# Minibinder variants against a DUF7700 domain-containing protein

The binder covers a mixed surface on the DUF7700 domain-containing protein from a Chloroflexota bacterium. On one side, a loop aspartate leads into a short helical stretch of threonine and alanines. On the other, two tyrosines on strands lie near a helical surface bearing a tryptophan and several arginines.

Target sequence: MSDEPATDQARVDAGGIAFAMRYRDDIAGDEGLCIEVRADVEGQDTELLRFDCFRVAPHYHYGPEADDERLMLDLTAAGDSLDWTLNVFERGRLRSMIERAGYESVAFGLNEHEVAEAMPRVVNAAREIVEGRQG

Starting minibinder, 74 residues: PSEEEYARARARQREARRQFREAKEEWERRGRTDEELKETIRRLALELYQIQKKFPGIEYQISEDSLYMLLYEL

All structures here are models, and every effect on binding is predicted from them, not measured. Each variant is built on and compared with the current lead, initially the starting design.

## 1. Met69→Pro

Met69→Pro is predicted to be severely damaging. In the lead, this methionine on binder helix 3 lies against target Trp84, Asn87, Val88, Arg91 and Arg93. The variant cannot be placed reliably on the target. Proline lacks both methionine's reach and a backbone NH, so it probably empties the patch and distorts the helix.

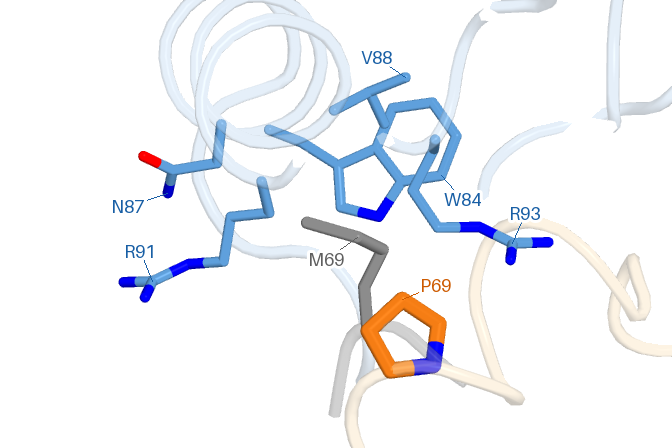
Met69→Pro overlaid on the lead's pose, with the old side chain gray, the new one orange, and target Trp84, Asn87, Val88, Arg91 and Arg93 blue. Each close-up shows one of several predicted models, with close polar atoms joined by dashes; the text counts only contacts that most of the models share.

## 2. Asp65→Ser

With Asp65→Ser, computed binding goes down. The helix 3 aspartate hydrogen-bonds to target Tyr60 and Tyr62, rests against Trp84 and forms a salt bridge with Arg93. The variant's binding mode is uncertain, but a short, neutral serine is unlikely to serve all the partners of a carboxylate.

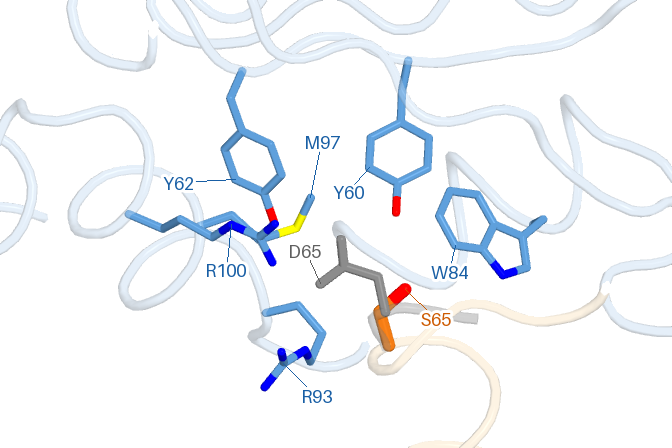
Asp65→Ser overlaid on the lead's pose, near target Tyr60, Tyr62, Trp84 and Arg93.

## 3. Phe20→His and Tyr60→Lys

Combining Phe20→His with Tyr60→Lys gives a much poorer predicted binder. Phe20 on helix 1 covers target Thr76 and Ala77, while the binder's own Tyr60, in a loop, touches and hydrogen-bonds to target Asp74. No dependable pose emerges. Polar histidine may suit those methyl-bearing residues less well than phenylalanine, though either substitution could be responsible.

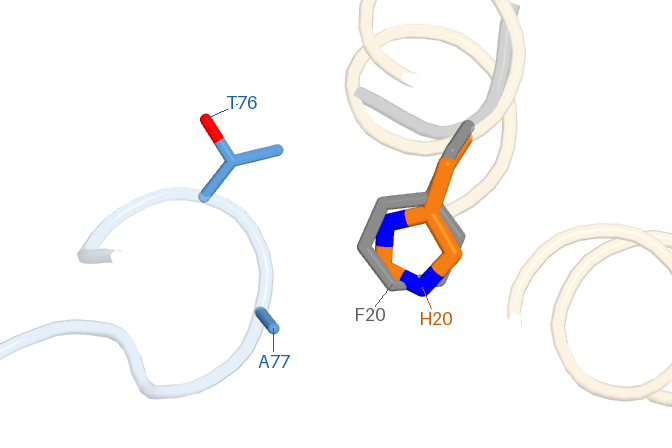
Phe20→His superimposed on the lead's pose, beside target Thr76 and Ala77.

## 4. Leu48→Trp

Leu48→Trp is predicted to be beneficial. Leucine at this helix 2 position makes no consistent target contact, whereas tryptophan reaches target Asp74 and Ala77. Binder Arg17 also settles against target Thr76, while binder Tyr60 loses its contacts with Asp74. The surface covered by the large indole ring apparently outweighs that loss. This variant becomes the current lead.

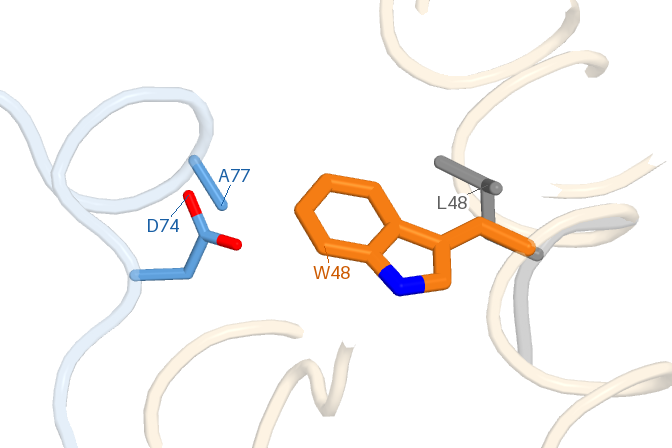
Leu48→Trp with target Asp74 and Ala77.

## 5. Arg17→Val and Lys24→Arg

Computed binding drops sharply with Arg17→Val and Lys24→Arg, both on helix 1. Arg17 forms a salt bridge with target Asp74 and both hydrogen-bonds to and lies against Thr76, which valine only grazes. Arg24 gains a hydrogen bond to the backbone of target Ala77, where lysine hardly made contact. Elsewhere, binder Ser66 bonds to target Trp84, and binder Tyr72 leaves target Arg91. The lost Arg17 interactions are the likeliest cost, though the pairing leaves this open.

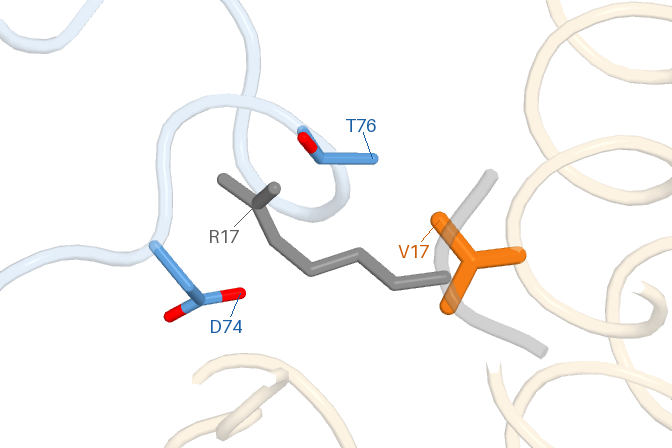
Arg17→Val beside target Asp74 and Thr76.

## 6. Arg17→Lys

Arg17→Lys is computed to be unfavorable. Lysine keeps the salt bridge to target Asp74 and the packing against Thr76, but loses the hydrogen bond to Thr76. Positive charge alone therefore seems insufficient: arginine's broad guanidinium group can bridge neighboring acceptors more readily than lysine's single amine.

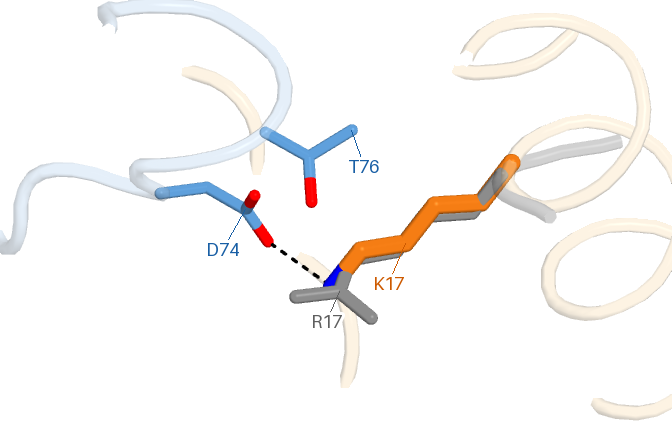
Arg17→Lys beside target Asp74 and Thr76.

## 7. Ile41→Leu and Met69→Gln

The variant carrying Ile41→Leu and Met69→Gln is a better predicted binder. Position 41, on helix 2, has no lasting target contact with either residue. Gln69 gives up target Val88, Arg91 and Arg93 but stays against Trp84 and Asn87, hydrogen-bonding to Asn87 and the Trp84 backbone.

Further hydrogen bonds join binder Lys24, Ser66 and Glu73 to the target's Ala77 backbone, Trp84 and Asn87, respectively, while binder Tyr72 leaves target Arg91. The gain could reflect these polar contacts or an effect of Leu41 within the binder. Both substitutions enter the current lead.

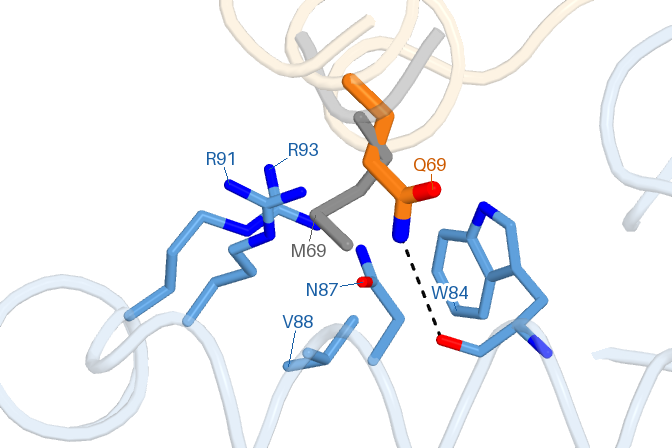
Met69→Gln among target Trp84, Asn87, Val88, Arg91 and Arg93.

## 8. Gln69→Met and Leu70→Ile

With Gln69→Met and Leu70→Ile, computed binding goes up. Methionine trades glutamine's hydrogen bonds for renewed packing across target Trp84, Asn87, Val88, Arg91 and Arg93. The bonds from binder Ser66 to Trp84 and binder Glu73 to Asn87 also disappear. Position 70 only brushes target Ala77, before and after. Broad packing may be worth more than those bonds, or isoleucine may adjust how helix 3 sits. This becomes the current lead, retaining Leu41 and Trp48.

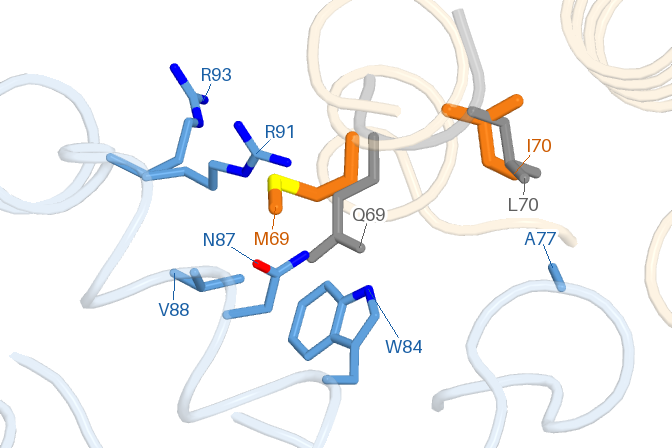
Gln69→Met and Leu70→Ile with target Ala77, Trp84, Asn87, Val88, Arg91 and Arg93.

## 9. Asp65→Leu and Glu73→Arg

Together, Asp65→Leu and Glu73→Arg are predicted to be strongly deleterious. In the lead, Glu73 in the binder's terminal loop leans on target Arg91 and forms a backbone hydrogen bond with it. The variant has no reliable placement. Leucine cannot reproduce Asp65's bonds to the target tyrosines, and Arg73 would bring positive charge near Arg91, so both substitutions may contribute.

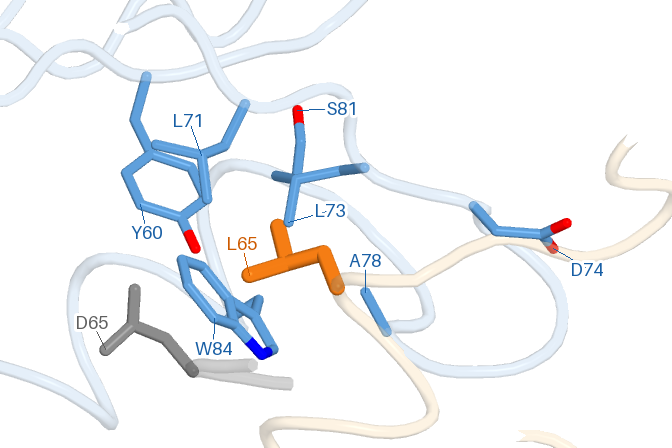
Asp65→Leu overlaid on the lead's pose, with target residues including Tyr60, Leu71, Leu73 and Trp84.

## 10. Ser63→Val

Ser63→Val yields a far poorer predicted binder. This loop serine hydrogen-bonds to target Tyr60 and nestles against that ring and Leu71. Modelling finds no convincing arrangement for the variant. Valine removes the hydroxyl and adds a branch next to the backbone, suggesting that the site needs a hydrogen bond, a small residue, or both.

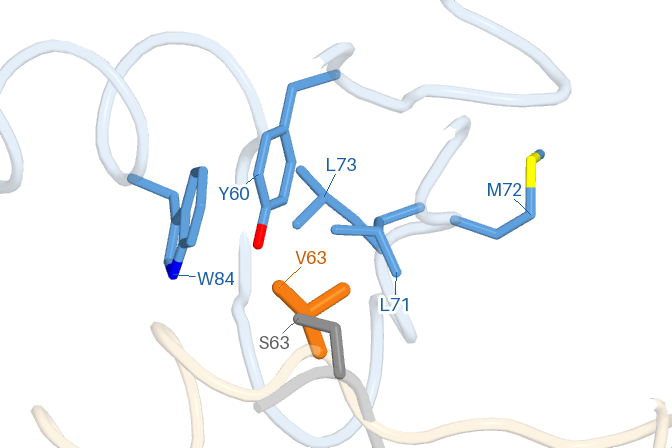
Ser63→Val with target Tyr60, Leu71, Met72, Leu73 and Trp84.

## 11. Met69→Gln and Glu73→Tyr

Met69→Gln with Glu73→Tyr is computed to be highly unfavorable. Here glutamine contacts only target Trp84, without the hydrogen bonds it makes in variant 7. Tyr73 stays against target Arg91 but loses the backbone hydrogen bond. Binder Ser66 regains its bond to Trp84, while binder Arg17 loses packing against target Thr76. Glutamine's value seems to depend on its surroundings, though its share of this loss is not isolated.

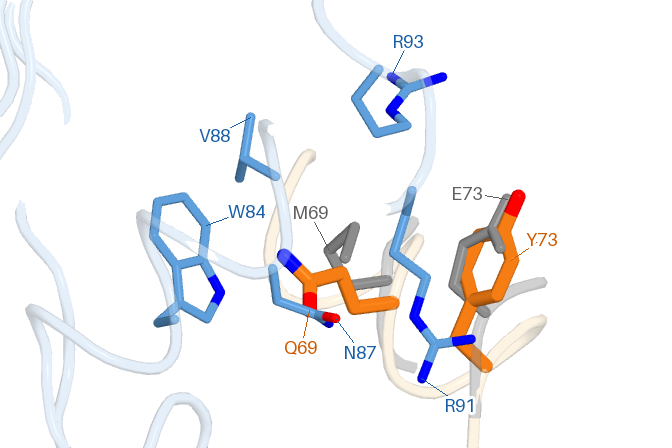
Met69→Gln and Glu73→Tyr with target Trp84, Asn87, Val88, Arg91 and Arg93.

## 12. Ser63→Ile and Glu73→Tyr

Pairing Ser63→Ile with Glu73→Tyr sends computed binding steeply down. Isoleucine touches target Tyr60 and Leu73 in place of Tyr60 and Leu71, and cannot supply serine's hydrogen bond. Binder Tyr73 again keeps only packing against target Arg91. The binder shifts, and its Lys24, Glu64 and Met69 lose contacts with target Ala77, Arg100 and Trp84, respectively. Added bulk at position 63 may be what displaces it.

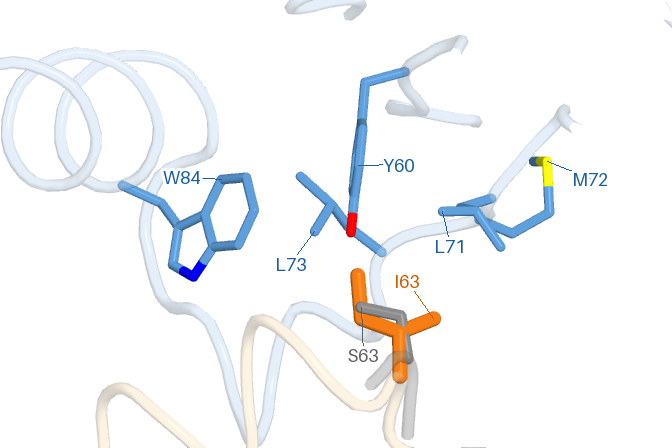
Ser63→Ile near target Tyr60, Leu71, Met72, Leu73 and Trp84.

## 13. Trp27→Tyr and Met69→Asp

Trp27→Tyr plus Met69→Asp is predicted to be very damaging. Position 27 on helix 1 makes no persistent target contact in either form. Asp69 hydrogen-bonds to target Trp84 and forms salt bridges with Arg91 and Arg93, but methionine's packing is gone, as is that of binder Arg17 against target Thr76. The new charge pairs may not repay the cost of stripping water from a carboxylate. An effect of Tyr27 on the binder's fold is also possible.

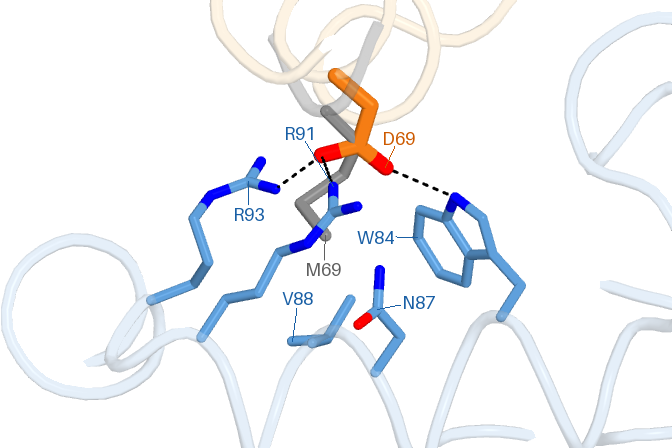
Met69→Asp among target Trp84, Asn87, Val88, Arg91 and Arg93.

## 14. Ser63→Tyr and Tyr68→Asp

Ser63→Tyr and Tyr68→Asp make a much poorer predicted binder. Tyr63 lies against target Leu71 and Met72, losing serine's contacts with target Tyr60. On helix 3, Asp68 keeps tyrosine's contact with target Arg93 and adds a salt bridge. Binder Asp65 switches its own salt bridge from Arg93 to target Arg100 and touches Met97. Given the other results at position 63, losing serine is the more plausible cause.

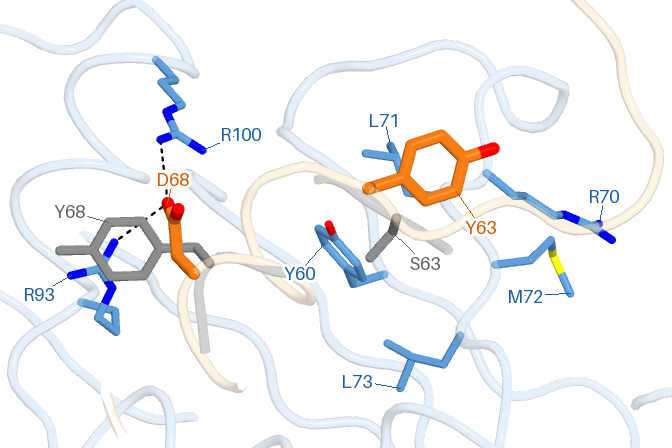
Ser63→Tyr and Tyr68→Asp with target residues including Tyr60, Leu71, Met72, Arg93 and Arg100.

## 15. Glu73→Tyr and Leu74→Ser

At the binder's C-terminus, Glu73→Tyr with Leu74→Ser is predicted to be deleterious. Tyrosine remains against target Arg91 without the backbone hydrogen bond, and binder position 74 has no regular target contact either way. Losing that bond, along with a negative charge near the target arginines, may explain the decline. The larger drops in variants 11 and 12 hint that their other substitutions add costs.

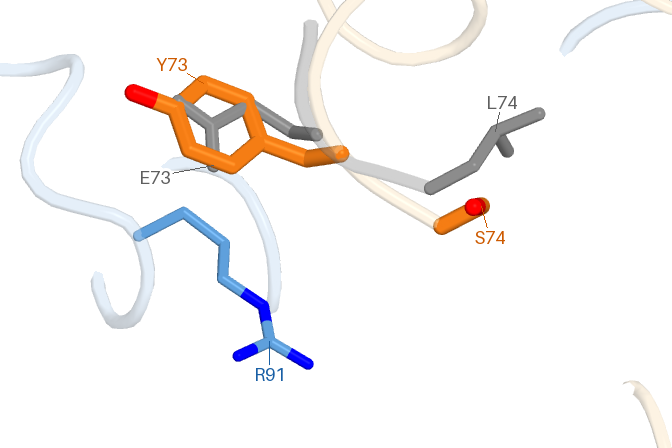
Glu73→Tyr and Leu74→Ser with target Arg91.

## 16. Arg21→Asp and Ser63→Tyr

Computed binding falls a long way with Arg21→Asp and Ser63→Tyr. In the lead, Arg21 on helix 1 only skims target Thr76, whereas Ser63 bonds to target Tyr60. The variant's pose is too uncertain to read contacts from. The result fits a preference for serine at 63, although Asp21 could also be repelled by target Asp74.

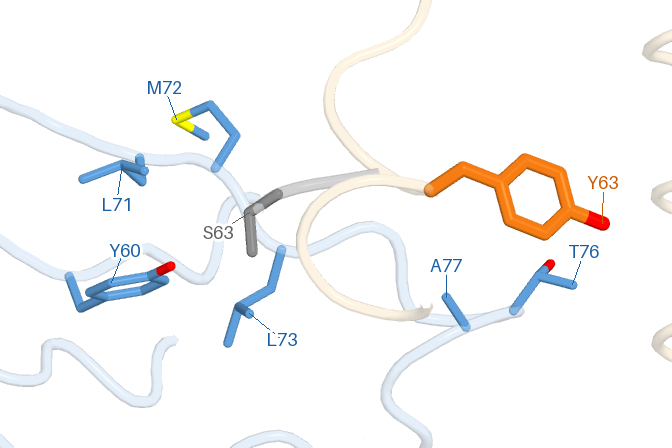
Ser63→Tyr superimposed on the lead's pose, with target Tyr60, Leu71, Met72, Leu73, Thr76 and Ala77.

## 17. Gln61→Tyr and Tyr68→Asp

Gln61→Tyr with Tyr68→Asp is predicted to be roughly neutral. Loop residue Gln61 grazes target Asp74, and tyrosine adds only faint contacts with Leu71 and Met72. Asp68 replaces packing against target Arg93 with a salt bridge. Binder Glu73 also pairs with Arg93, while Asp65 lets go of it and binder Met69 leaves target Arg91. These exchanges appear to cancel, and the current lead is retained.

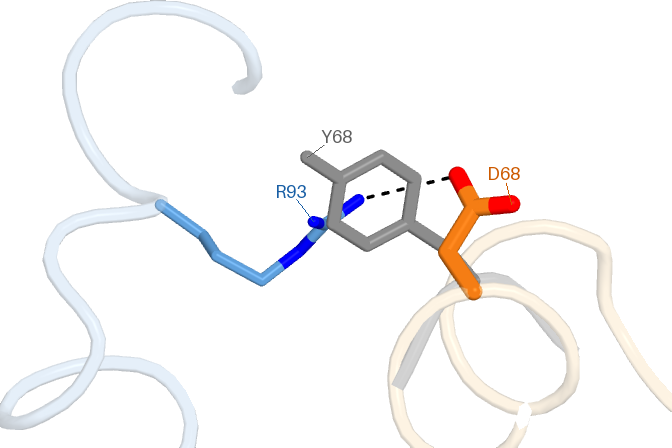
Tyr68→Asp beside target Arg93.

## The resulting design

The best design overall is variant 8: PSEEEYARARARQREARRQFREAKEEWERRGRTDEELKETLRRLALEWYQIQKKFPGIEYQISEDSLYMILYEL

It carries Ile41→Leu, Leu48→Trp and Leu70→Ile, and is a far better predicted binder than the start, with a confidently modelled interface. Of these substitutions, only Leu48→Trp is assessed alone.

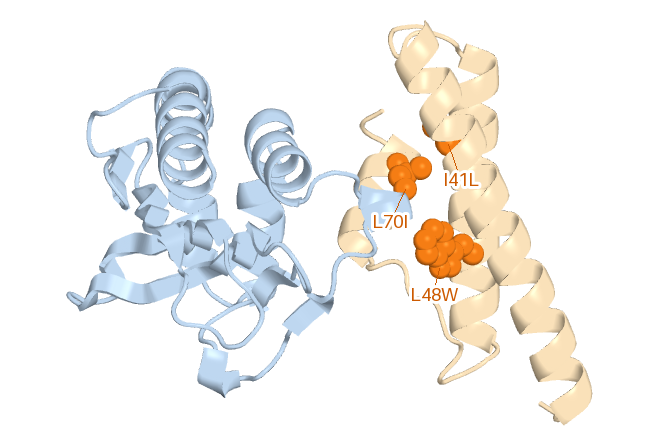
The final complex, with the target pale blue, the binder pale orange and side chains that differ from the start as orange spheres.

## What this target wants from a binder

Around target Asp74, Thr76 and Ala77, the predictions favor arginine at binder position 17, offering both charge and a hydrogen bond, and a large aromatic, tryptophan, at 48. Binder Phe20, Ile62 and Lys24 complete this patch, though their individual contributions are not isolated.

At target Tyr60 and Tyr62, they favor compact polar partners: serine at binder position 63 and aspartate at 65. Across target Trp84, Val88 and the nearby arginines, flexible, nonpolar methionine at 69 packs most broadly, while glutamine fares well in one context and poorly in another. Binder Glu64 and Glu73 meet target Arg100 and Arg91, and position 68 can face Arg93 with tyrosine or, alongside Tyr61, aspartate.

The predictions argue against branched or bulky residues at 63, removing the carboxylate at 65, shortening Arg17 and placing proline at 69. Evidence from paired substitutions also discourages aspartate at 69 and tyrosine at 73. New salt bridges do not assure better computed binding when existing packing or hydrogen bonds are lost along the way.